# Nanobody designs against a Pezizomycotina HPt domain-containing protein

Target sequence: MDDDEEEREFSKSIVFGFFEQAEQTFEEMKEALDKSDLAALASLGHFLKGSSATLGLTKVKDSCERIQHFGQKKDESGTVDEPDAAVCLKRIRETLKEVKEQYQEVEGVLRKFYA

Starting nanobody, numbered sequentially along the chain: QVQLVESGGGLVQAGDSLRLSCAASGRTFHLLASGWFRQALGKEREFVAVIRRVDGYTYYTDSVKGRFTISRDNAKNTVYLQMNSLKPEDTAVYYCARIENLLNLRGREPEDYDYWGQGTQVTVSS

The two are predicted to dock like this:
Amino acid sequence: MDDDEEEREFSKSIVFGFFEQAEQTFEEMKEALDKSDLAALASLGHFLKGSSATLGLTKVKDSCERIQHFGQKKDESGTVDEPDAAVCLKRIRETLKEVKEQYQEVEGVLRKFYA
Amino acid sequence: QVQLVESGGGLVQAGDSLRLSCAASGRTFHLLASGWFRQALGKEREFVAVIRRVDGYTYYTDSVKGRFTISRDNAKNTVYLQMNSLKPEDTAVYYCARIENLLNLRGREPEDYDYWGQGTQVTVSS
Repeated sequence: MDDDEEEREFSKSIVFGFFEQAEQTFEEMKEALDKSDLAALASLGHFLKGSSATLGLTKVKDSCERIQHFGQKKDESGTVDEPDAAVCLKRIRETLKEVKEQYQEVEGVLRKFYA
Repeated sequence: QVQLVESGGGLVQAGDSLRLSCAASGRTFHLLASGWFRQALGKEREFVAVIRRVDGYTYYTDSVKGRFTISRDNAKNTVYLQMNSLKPEDTAVYYCARIENLLNLRGREPEDYDYWGQGTQVTVSS
């Protein structure tokens, strides 16, 4: 029915909006890492965590939360300080690789679903 | 961190055309949809049109269908409202608005929008 097609097109627009937001955020994270900008990395992690939570993408959300915590100079849990910025940046670099892989897996599934 | 500036308003005669522009600046890459609303003196702000960035979907309120066209230029971070065959009833302050929140991409209600311009006056005399 037209209503079912409209609702599916709407859900597709949400998912593809997320793809656009995620890919741009990853590029900004790469640039922030090159500049050692922990505050920017915390902000970017927080943003993508929220977008990922909207779609129920738990692995991506949790990895973005870890990036947020490391950018705030905290440990993975966000409750213990990690004052060494170099350690925080290394952990963010490792986590960014993980979240890109998690994202690519989900992107492939979702693109096939909406193809 | 997003600023929206409308331009192109003015005083015109019934039957004339106007083109409104809305330029966005700041951190704009997360913006997913753009809309126009209008508010006539003594009335509530009402939806006019919306365009989604990802798929180009557009939707218009009934009273402007066939006369108004919403469009975008992503390179300039600018959204337009082409208003043809203007009527005195179209007299209002026109506001542009943008959506960042994925859950609000329907864009039919003011509450769906995260950023608003200050408005531009359109006056159509008979």

Every structure and binding outcome described here was computed rather than measured.

## Design 1: L102→F

The binder with L102→F was a weaker predicted hit than the parent sequence, here the starting nanobody. In CDR3, L102 had nestled among target I14, G17, F18, Q21 and S51. Phenylalanine reached T54 and L55 but left G17 and Q21. Binder L105 also lost target F10 and I14, and binder R27 lost its salt bridge to target E28. The larger, rigid ring may have unsettled its neighbours.

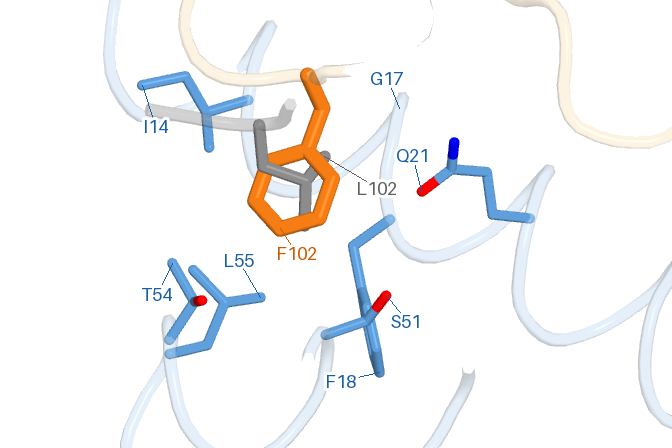
L102→F near target I14, F18, S51 and L55, with the old side chain gray, the new one orange and target residues blue. Each close-up shows one of several predicted models, with close polar atoms joined by dashes; the discussion ignores those that don't recur across predictions.

## Design 2: H30→Q

H30→Q seemed not to matter for predicted binding, so the parent stayed. Both residues at this CDR1 position touched target F47 and hydrogen-bonded to Q21 through the backbone, which may explain the tolerance. Nearby, binder R27 traded its salt bridge with target E28 for a hydrogen bond to S43, and binder F29 reached target T25.

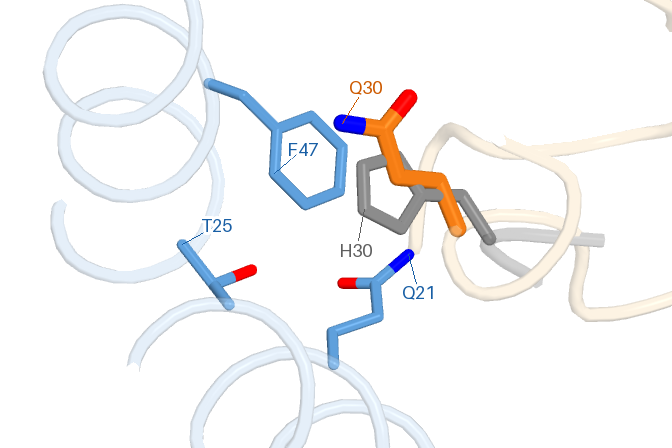
H30→Q beside target Q21, T25 and F47.

## Design 3: R52→N/E100→R

When R52→N/E100→R was made, predicted binding went down. In CDR2, R52 had rested against target S13, which the shorter asparagine only grazed. In CDR3, R100 kept the backbone hydrogen bond to target Q21 and the F47 contact despite the charge reversal. Binder L105 lost target F10, and binder R106 lost its salt bridge to target E7. Either substitution could have been responsible.

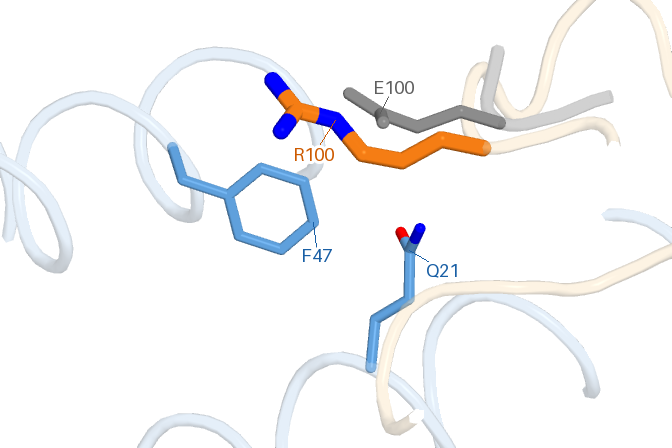
E100→R beside target Q21 and F47.

## Design 4: H30→D/E100→V

What H30→D/E100→V did to predicted binding was reduce it sharply. Both original residues had touched target F47 and made backbone hydrogen bonds to Q21, whereas the variant could not be placed reliably on the target. Aspartate added negative charge near an acidic helix, and branched valine might have strained CDR3, but neither explanation was tested separately.

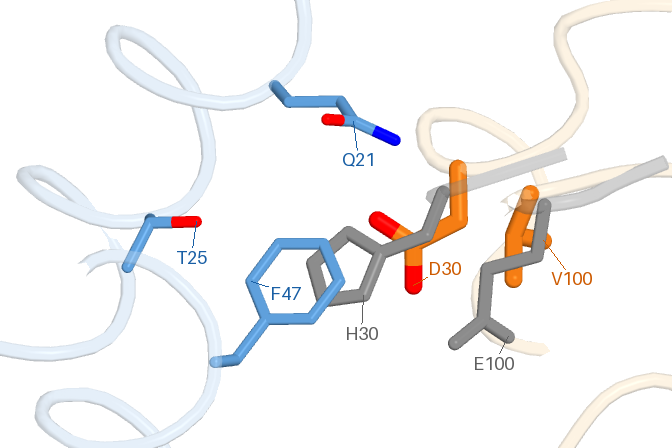
H30→D/E100→V with target Q21, T25 and F47.

## Design 5: V54→E/L103→Y

The V54→E/L103→Y binder was a weaker predicted hit than the parent sequence. Position 54 in CDR2 still touched target F16, and position 103 in CDR3 still touched T54. Binder L105 gained target S13, while binder L102 lost target Q21. A carboxylate near target F16 and E20 was plausibly unfavorable, though the bulky tyrosine could also have contributed.

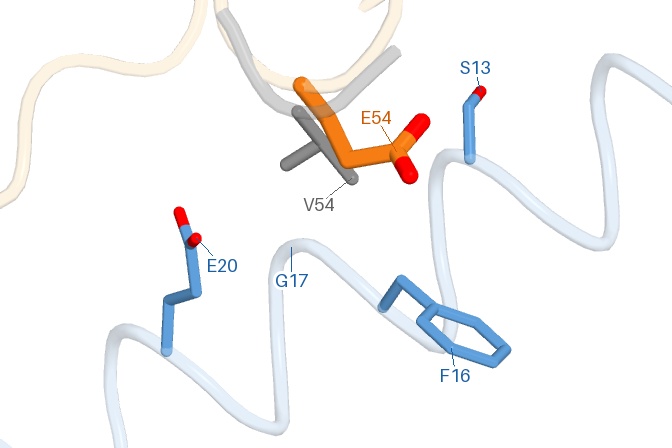
V54→E near target S13, F16, G17 and E20.

## Design 6: R52→E/L105→V

R52→E/L105→V seemed to hurt predicted binding badly. Binder R52 had contacted target S13, and L105 in CDR3 had covered target F10 and I14. The variant gave no dependable binding arrangement. Glutamate may have been repelled by target E9, or valine may have been too short for the hydrophobic patch.

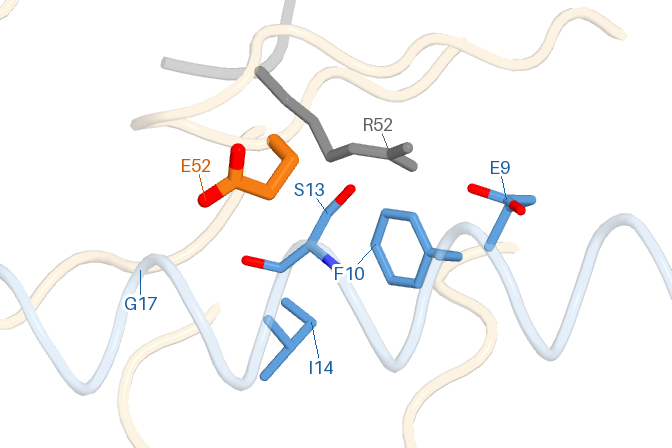
R52→E near target E9, F10, S13 and I14.

## Design 7: F29→R

With F29→R, predicted binding went up, and this design became the parent sequence. In CDR1, F29 had lain against target Q24 and E28, of which arginine kept only Q24. Binder R27 gained a hydrogen bond to target T25 and close contact with E28 and F47, although binder E100 lost F47. A flexible, positive side chain probably suited this polar, acidic stretch better than a ring, and may have let R27 settle in.

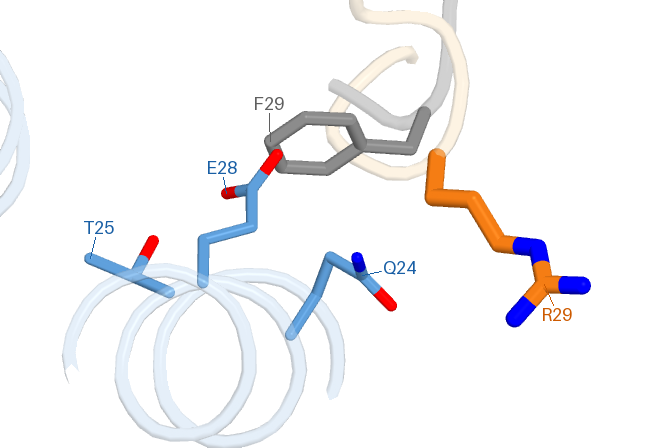
F29→R beside target Q24, T25 and E28.

## Design 8: L102→G/L103→V

The effect of L102→G/L103→V was a steep fall in predicted binding relative to the new parent. Binder L102 had touched target I14, G17, F18, Q21, S51 and T54, but glycine merely brushed I14. Valine at 103 made only faint contact with target F10 and T54, where leucine had sat firmly against T54. Together, the smaller residues probably left the hydrophobic centre of the interface unfilled.

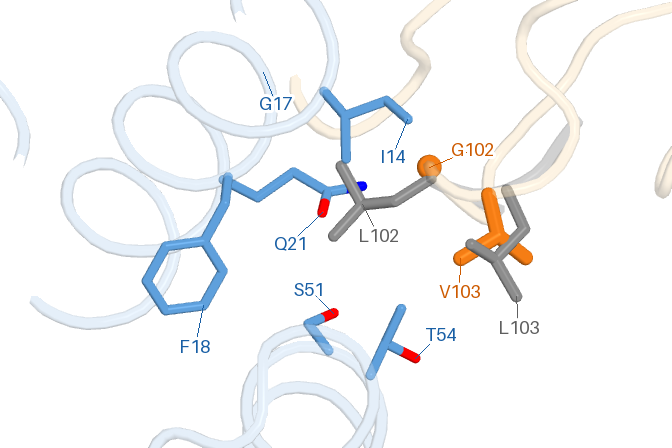
L102→G/L103→V among target I14, F18, Q21, S51 and T54.

## Design 9: L102→F/R106→S

The binder carrying L102→F/R106→S was a weaker predicted hit than its parent. Phenylalanine again gained target L55 and lost Q21. In CDR3, R106 had formed a salt bridge with target E7 and leaned on F10, while serine held neither. Target I14 passed from binder L105 to L103, and binder R29 lost target Q24. Because L102→F had already fared worse alone, the serine's share was unclear.

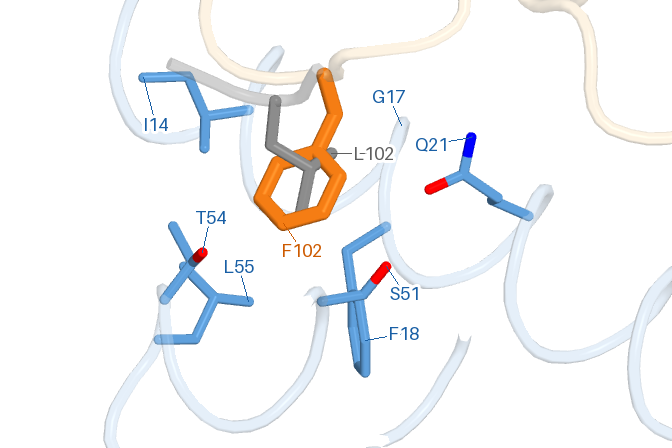
L102→F among target I14, F18, S51, T54 and L55.

## Design 10: R53→H/E111→S

R53→H/E111→S seemed to help predicted binding, and both substitutions entered the parent sequence. In CDR2, histidine gave up the salt bridge that R53 had made with target E20. Neither glutamate nor serine at CDR3 position 111 consistently touched the target. The only new contact was between binder V54 and target S13, so the contacts did little to explain the gain.

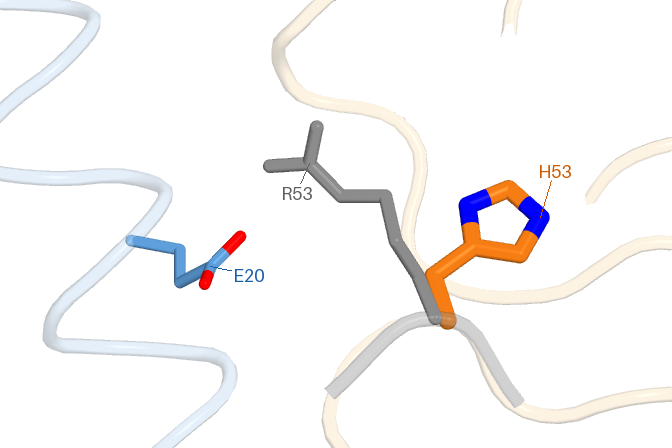
R53→H near target E20.

## Design 11: V54→S

Once V54→S was introduced, predicted binding went down. Binder V54 had rested against target S13 and F16, but serine scarcely reached either. The small, polar side chain presumably left the aromatic surface of F16 uncovered.

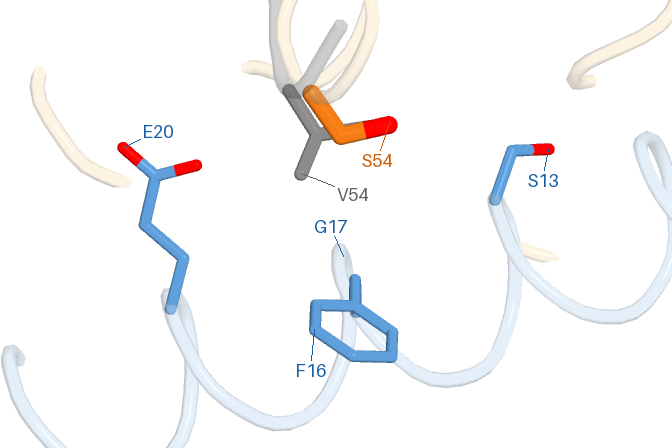
V54→S near target S13, F16, G17 and E20.

## Design 12: Y57→N

What Y57→N did to predicted binding was reduce it. The CDR2 tyrosine had lain against target E5, near the acidic N-terminus, and asparagine made no lasting contact. The ring's reach may have been useful even at this edge of the interface.

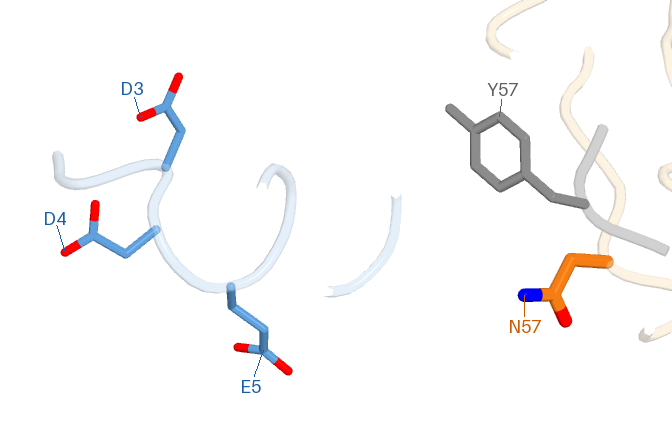
Y57→N near target D3, D4 and E5.

## Design 13: L32→R

The L32→R binder was a far weaker predicted hit than the parent sequence. In CDR1, L32 had fitted against target G17 and Q21. Arginine left G17, formed a salt bridge with E20 and hydrogen-bonded to Q24, and the nanobody shifted on the target. Binder H30 exchanged its Q21 backbone hydrogen bond and F47 contact for target Q24 and E28. Binder R29 lost target Q24, and binder R52 reached target I14. The new polar bonds apparently could not make up for the original close fit.

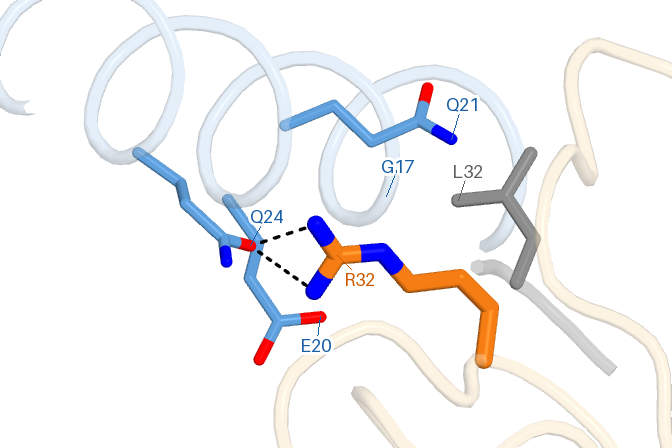
L32→R near target G17, E20, Q21 and Q24.

## Design 14: H30→Q/R106→N

H30→Q/R106→N seemed to hurt predicted binding severely. Binder Q30 kept the interactions with target Q21 and F47 and added a hydrogen bond to T25. Binder R106 had leaned on target F10 in this parent, whereas asparagine hardly met it. The earlier neutrality of H30→Q cast suspicion on R106→N, although that comparison used a different parent.

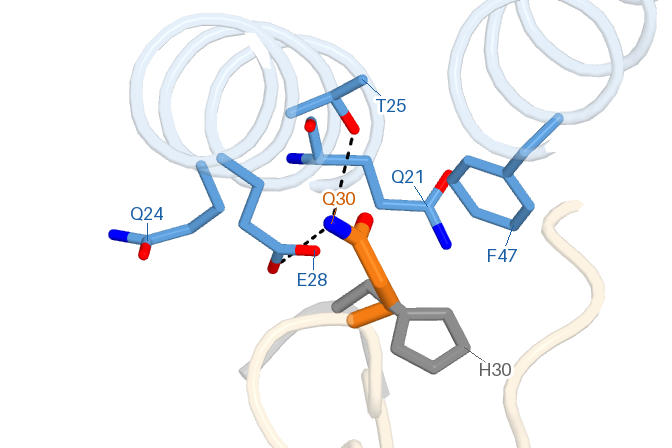
H30→Q beside target Q21, T25 and F47.

## Design 15: V54→F/L105→I

When V54→F/L105→I was made, predicted binding went up, and both substitutions were kept. Binder F54 retained target S13 and F16 and extended over G17 and E20. Binder I105 kept target F10 but exchanged I14 for S13. Elsewhere, binder R29 gained target E28, and binder L102 lost target I14. Broader nonpolar coverage at 54 would fit the decline seen with serine, but the ring's contribution was not separated from isoleucine's.

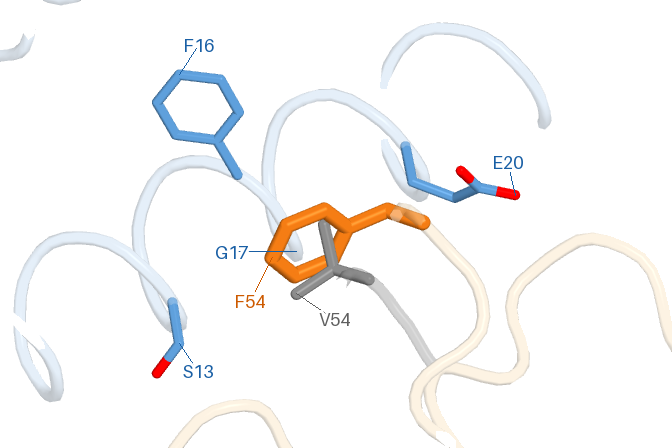
V54→F beside target S13, F16, G17 and E20.

## What the target wants from a binder

Design 15 was the best overall, carrying F29→R/R53→H/V54→F/L105→I/E111→S. It had a confidently modelled interface and was predicted to bind far better than the starting nanobody.

Final sequence: QVQLVESGGGLVQAGDSLRLSCAASGRTRHLLASGWFRQALGKEREFVAVIRHFDGYTYYTDSVKGRFTISRDNAKNTVYLQMNSLKPEDTAVYYCARIENLLNIRGREPSDYDYWGQGTQVTVSS

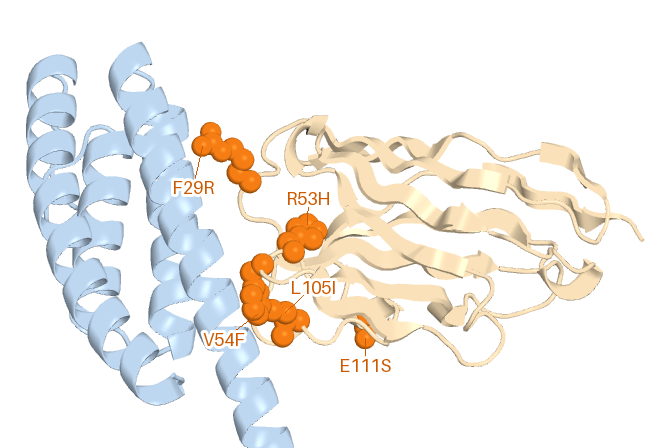
The final complex, with the target pale blue, the binder pale orange and side chains that differ from the start shown as orange spheres.

At the centre, the predictions favored aliphatic side chains: binder L102 among target G17, F18, Q21, S51 and T54, L103 against T54, and L32 against G17 and Q21. Binder H30 and E100 each touched target F47 and bonded to Q21 through the backbone, with glutamine tolerated at 30. Around target S13 and F16, a hydrophobic residue was favored at binder position 54. The best design had phenylalanine there, together with I105 against target F10.

At the acidic margins, the predictions favored long, positive side chains. In the final model, binder R27 formed a salt bridge with target E28, R29 with E31, and R106 with E6 while also covering F10. Salt bridges alone were a poor guide, since one design improved while losing a bridge to target E20 and another declined sharply while gaining one.

The predictions argued against phenylalanine at binder position 102, arginine at 32, serine at 54 and asparagine at 57. On the less direct evidence of paired substitutions, they also discouraged shrinking positions 102, 103, 105 or 106, and placing acidic residues at 30, 52 or 54.